How do you grip a surface made largely of loops, where small side chains and exposed backbone lie between a few greasy groups and a scattering of acids? That is the problem posed by this site on a ferredoxin from Actinomycetes.

Here is the target: MKITVDRTLCVGSGMCALTAPTVFDQDEVDGTVRLLDPSPGEAHHAAAREAEESCPAAAIRISNGNP

And here is our starting binder, a 79-residue miniprotein: SMMRDFKRAAERMDGPTRRRAREFVDLAESLMASPSFTREKGRLIATFMLAFTGFVRKGLAHHARLSLRNGVETLRALQ

Computed backbone of the complex, before any changes:
């Protein structure tokens, strides 16, 4: 799994950091998404996908990392 | 309800945060009553309400305040 974020699209709700706190954080100043782990282990895949689905601005992109 | 949970969460916060939460509710209700209301706007409102409530329940006051500030700013821009 490979994750990227686009902070320019992010509305700064912090929902992704709430949903998948090991993968995403909320910036302490502007509240926008910060990517903590761009390639999380399998234990965190479900939470990361839920965060992507919940993002109202589509600021999170997940790929399966199929080389 | 999501709105009820949001209001209850706000009661746990300091005075300035409670006032900002009331502003959020007023903006959300105005948007929902507008003929230009869309599903996308509703999703934004719900996301901010759920994020704020969730952070308050976890005791993450700074995150909650950021979520609420950004929520008010976002809804103001949608009016």
């Amino acid at each position: 799994m490979k994750i990227t974020v686009d902070r320019t699209l992010c509305v700064g709700s912090g929902m992704c950091a709430l949903t998948a706190p090991t993968v995403f954080d909320q910036d302490e100043v502007d509240g926008t998404v910060r990517l903590l782990d761009p390639s999380p282990g399998e234990a965190h895949h479900a939470a990361a996908r839920e965060a992507e689905e919940s993002c109202p601005a589509a600021a999170i992109r997940i790929s399966n990392g199929n080389p | 309800s999501m709105m009820r949970d949001f209001k209850r969460a706000a009661e746990r916060m300091d005075g300035p945060t409670r006032r900002r939460a009331r502003e959020f509710v007023d903006l959300a209700e105005s948007l929902m009553a507008s003929p230009s209301f869309t599903r996308e706007k509703g999703r934004l409102i719900a996301t901010f309400m759920l994020a704020f409530t969730g952070f308050v329940r976890k005791g993450l006051a700074h995150h909650a305040r950021l979520s609420l500030r950004n929520g008010v700013e976002t809804l103001r821009a949608l009016q």

The binder meets the site with its third and fourth helices. We mutate only the binder, comparing each variant with the parent sequence, meaning the best design so far. Every structure and binding effect you will meet comes from computation, not measurement.

## R43A and L66A

We begin with R43, which hydrogen-bonds to the backbone of target E53 and C55, and L66, which rests against target Q26, E28 and G31. Variant R43A/L66A, scored against the target, shows a large predicted loss in affinity. A43 makes no lasting contact, A66 only grazes the surface, and binder H62 loses its bond to target E28. We cannot apportion the blame.

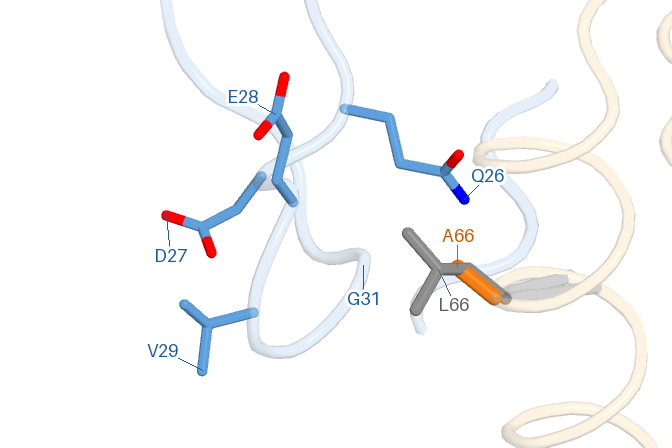
L66A near target Q26, E28 and G31, with the old side chain gray, the new one orange and target residues blue. In every panel, a dashed line is a polar contact in that particular model; the description keeps to bonds found in a majority of the models.

## R43K

Now R43K alone changes that backbone-bonding arginine. The modelled interface is plausibly as stable as before. Lysine keeps the bond to target E53, gives up C55, and lies against S54 and P56. A long, positive hydrogen-bond donor of either kind seems to serve. We keep arginine.

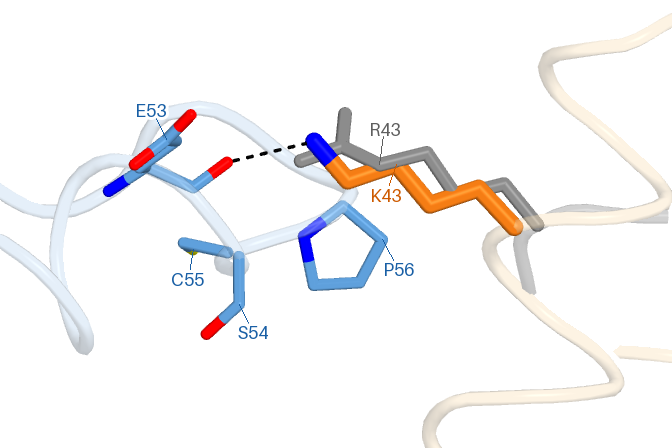
R43K beside target E53, S54, C55 and P56.

## F48I

F48, on helix 3, covers target V11 and S13. In the F48I variant, the predicted interaction is weakened. Isoleucine just brushes S13, while binder R43 and A51 each lose a contact. Being greasy is apparently not enough without the ring's reach.

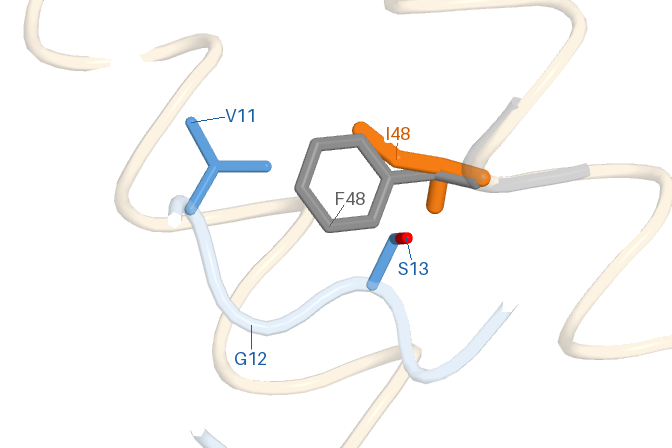
F48I beside target V11, G12 and S13.

## A51K

A51 sits against target S13 and M15. As far as predicted binding goes, A51K is severely detrimental. The model cannot place this binder reliably, so we have no new contacts to read. Probably a long, charged chain cannot fit where a methyl group did.

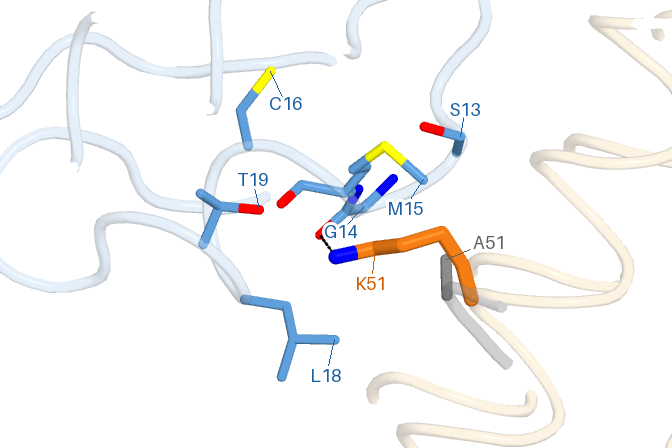
A51K among target S13, G14, M15 and L18.

## H63N

On helix 4, H63 leans against target Q26. With H63N, binding is expected to increase relative to the parent sequence. Asparagine hydrogen-bonds to Q26, although binder S67 loses its own bond to that residue. One amide plausibly makes a good partner for another. We carry H63N forward.

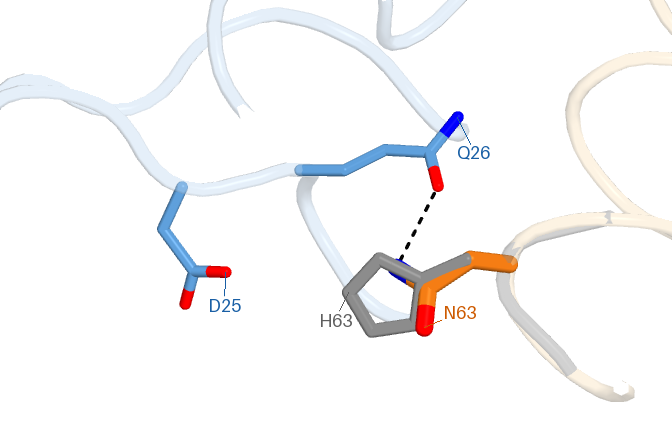
H63N beside target D25 and Q26.

## L66Y

Back to the leucine against target Q26, E28 and G31. Variant L66Y brings a large predicted loss in affinity. Tyrosine spreads across target E28 to G31 and bonds to the E28 backbone, but it leaves Q26, and binder H62 loses its E28 bond. Notice that a new hydrogen bond need not pay: the ring may disrupt a fit that leucine allows.

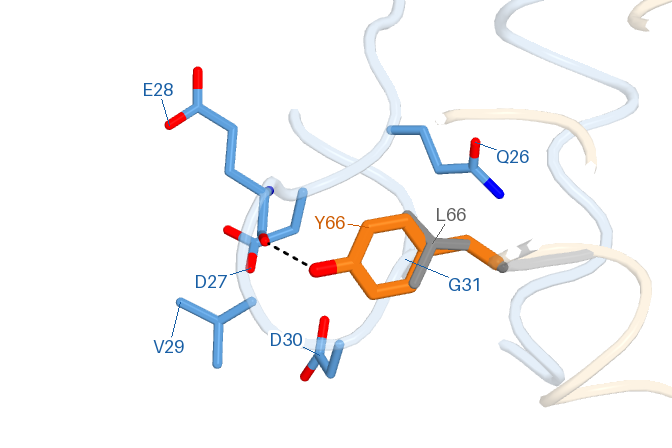
L66Y along the target stretch from Q26 to G31.

## T47I

T47 nestles against target M15 and P56. After T47I, the modelled interface is plausibly less stable. Isoleucine keeps both partners and adds target S13, so the contacts do not explain the loss. Crowding is one possibility.

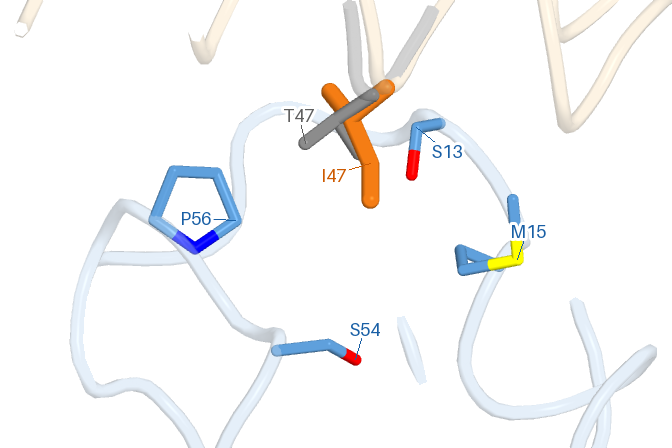
T47I among target S13, M15 and P56.

## F55Y

Binder F55 lies over target G14 and L18. In the F55Y variant, the predicted interaction is preserved. Tyrosine keeps both contacts, bonds to the G14 backbone and reaches target Q26, to which binder S67 bonds again. Perhaps those gains only repay the cost of taking a hydroxyl out of water. Phenylalanine stays.

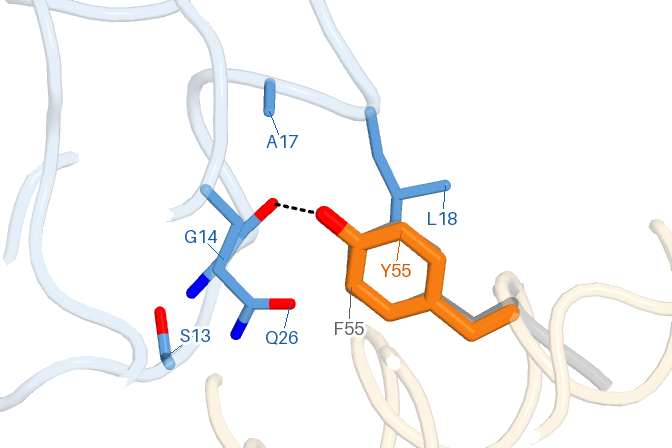
F55Y near target G14, L18 and Q26.

## R43M and L50K

Here R43M replaces the donor to the target's E53 and C55 backbone, and L50K replaces a leucine that skims target M15 and L18. For predicted binding, the pair is detrimental. K50 settles against M15, but M43 holds nothing consistently. Methionine's inability to donate those bonds may matter, though the lysine could also be responsible.

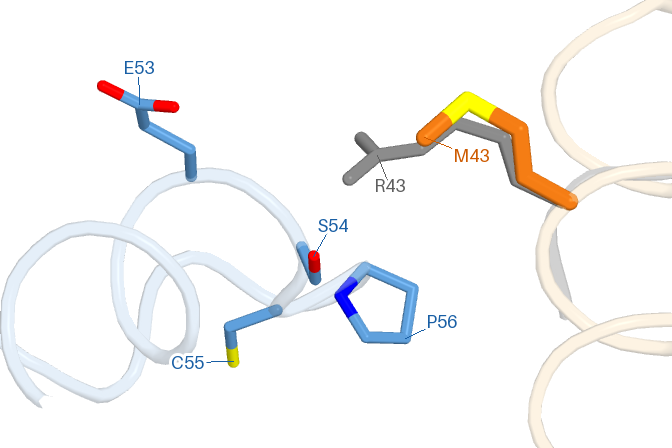
R43M beside target E53, C55 and P56.

## F48N

We return to the ring over target V11 and S13. With F48N, binding is expected to fall far below that of the parent sequence. Asparagine touches only S13, which binder A51 no longer reaches, and a regained bond from binder S67 to target Q26 does not compensate. Like isoleucine, it leaves V11 uncovered, and its polarity probably adds to the cost.

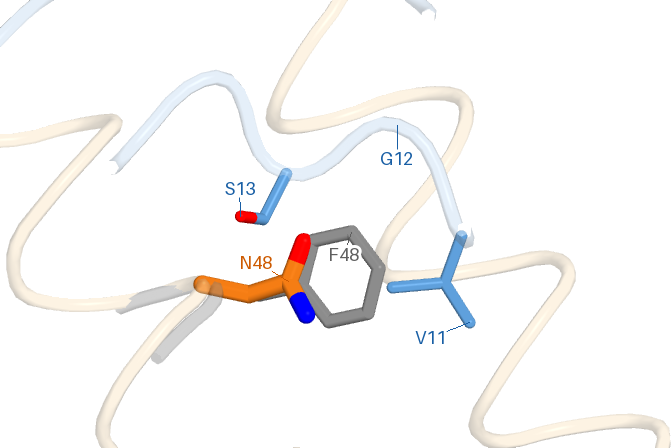
F48N beside target V11, G12 and S13.

## A61I and N63R

A61 has no regular target partner, while N63 bonds to target Q26. Variant A61I/N63R gives a predicted loss in affinity. I61 stays out of contact, yet R63 forms salt bridges with target D25 and E28 and bonds to the Q26 backbone. These contacts do not account for the result. Exposed salt bridges often earn little, and the isoleucine may carry its own cost.

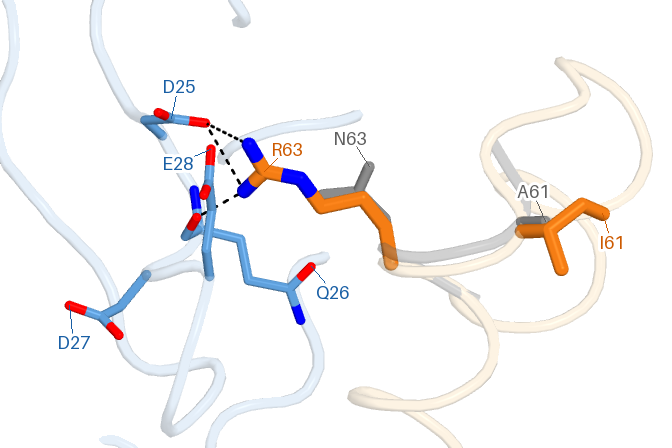
N63R and A61I, with target D25, Q26 and E28.

## F55S and H62W

Binder F55 covers target G14 and L18, and H62 bonds to the backbone of target E28. After F55S and H62W, the modelled interface is plausibly far less stable. Tryptophan keeps the E28 bond, whereas serine scarcely reaches L18. I suspect the missing ring, since tyrosine is tolerated there, but neither mutation is tested alone.

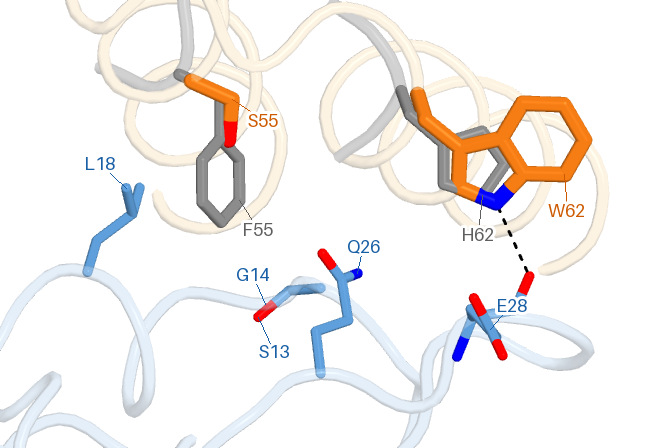
F55S and H62W near target G14, L18 and E28.

## F48W and S67G

F48W changes the ring over target V11 and S13, and S67G removes a side chain bonded to the S13 backbone. In this variant, the predicted interaction is greatly weakened. W48 keeps both partners and bonds to the V11 backbone, but G67 makes only glancing contact, and binder R43 trades its bond to target E53 for contact with P56. An oversized ring, a lost hydroxyl or glycine's loosening of the helix could each contribute.

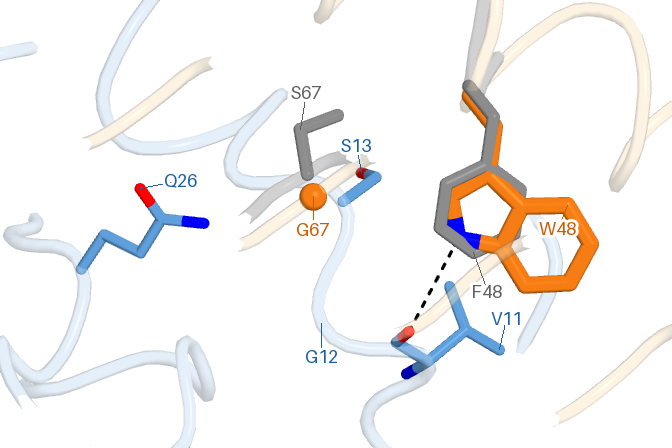
F48W and S67G near target V11, G12, S13 and Q26.

## L44R

L44 touches target V11 and P56, both nonpolar. For predicted binding, L44R is strongly detrimental. Arginine retains P56 but loses V11. Although this target is acidic, a positive charge seems misplaced on this greasy patch.

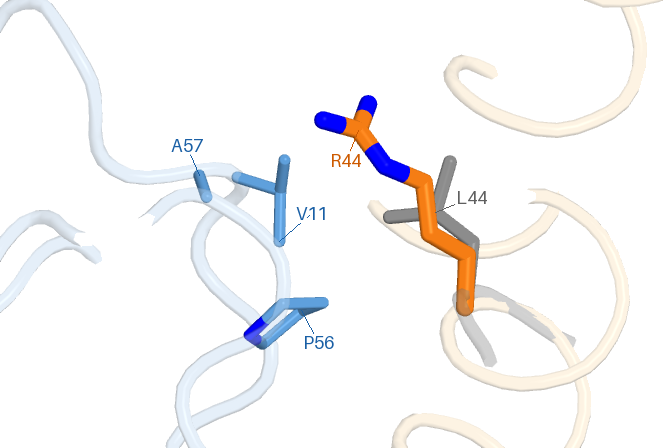
L44R near target V11, P56 and A57.

## N70D

N70 hydrogen-bonds to the backbone of target G12 and D30. With N70D, binding is expected to drop sharply relative to the parent sequence. Aspartate still touches G12 but loses both bonds, even as binder S67 regains target Q26. The shape hardly changes, so the likely causes are the missing donor and a negative charge near D30.

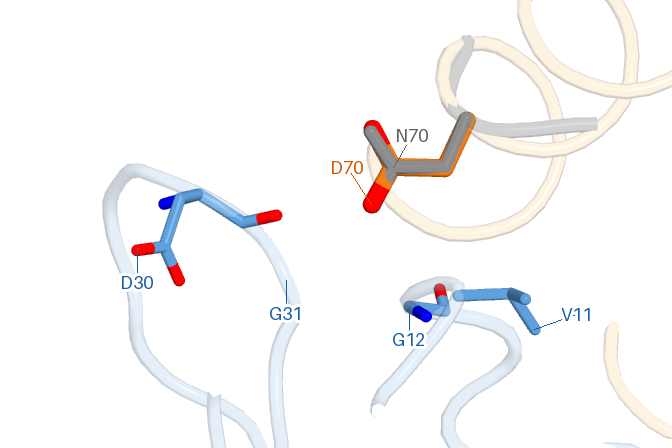
N70D beside target G12, D30 and G31.

## L44Y

Consider again the leucine on target V11 and P56. Variant L44Y yields a predicted gain in affinity. Tyrosine keeps both partners, and binder R43 now touches P56 too. A broad ring may cover this patch more fully. L44Y joins H63N in the parent sequence.

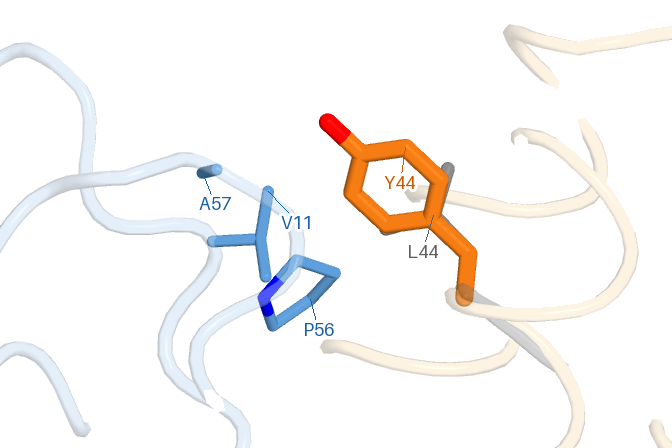
L44Y near target V11, P56 and A57.

## M49L and K58F

M49 makes no persistent target contact, while K58 rests on target L18. After M49L and K58F, the modelled interface is plausibly more stable. L49 remains out of contact, F58 lies against L18, and binder L50 slips off target M15. Phenylalanine seems a more natural neighbour for leucine, but an indirect effect of M49L is possible. We carry both forward.

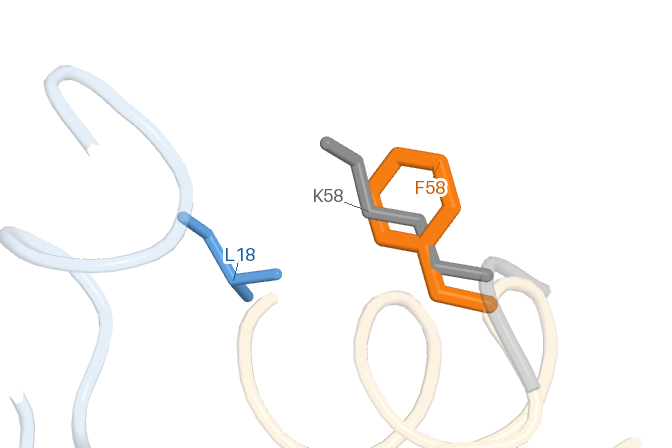
K58F beside target L18.

## Y44H and N63D

In the current parent sequence, Y44 spans target V11, P56 and A57, and N63 bonds to target Q26. In the Y44H/N63D variant, the predicted interaction is much weakened. Histidine holds only P56, and aspartate loses its bond to Q26, though binder L50 returns to target M15. Reduced nonpolar coverage and an acid placed near target acids could both hurt.

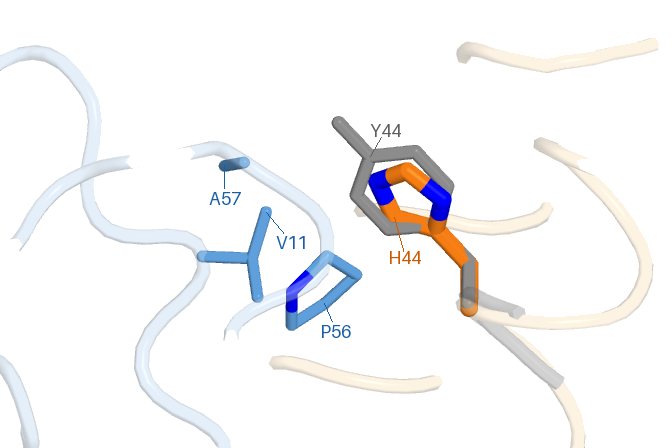
Y44H near target V11, P56 and A57.

## What this target asks of a binder

The best design carries L44Y, M49L, K58F and H63N. Its complex is modelled with confidence, and its predicted binding is far better than that of the starting design.

Here is its sequence: SMMRDFKRAAERMDGPTRRRAREFVDLAESLMASPSFTREKGRYIATFLLAFTGFVRFGLAHNARLSLRNGVETLRALQ

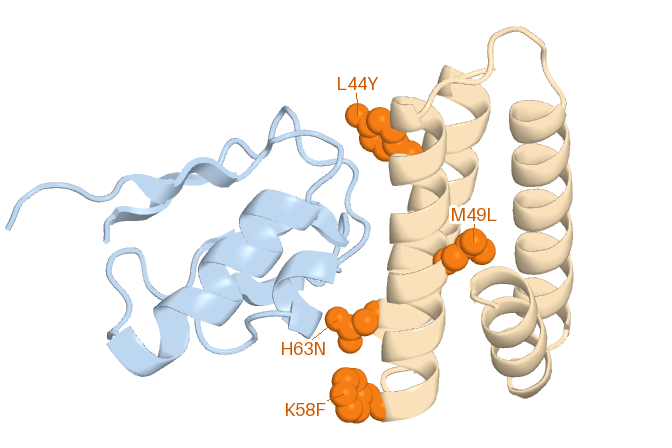
The final complex, with the target pale blue, the binder pale orange and side chains that differ from the start as orange spheres.

On helix 3, the predictions favor broad rings around small residues. They prefer tyrosine at 44 and phenylalanine at 48 over target V11, and phenylalanine or tyrosine at 55 over G14 and L18. Phenylalanine at 58 looks useful, though it is tested only alongside M49L. Among these, T47 and A51 do best left small against target M15, while arginine or lysine at 43 reaches the target backbone.

On helix 4, they favor neutral hydrogen-bonding groups: asparagine at 63 for target Q26, and asparagine at 70 for the G12 and D30 backbone. Leucine suits 66. Binder H62, S67 and R69 also bond to backbone, although none is tested in isolation.

The predictions warn against charge at 44 or 51, an acid at 70, extra bulk at 47 or 66, and loss of the ring at 48. Throughout, they favor side chains that match the local shape and chemistry, and added contacts alone are no promise of improvement.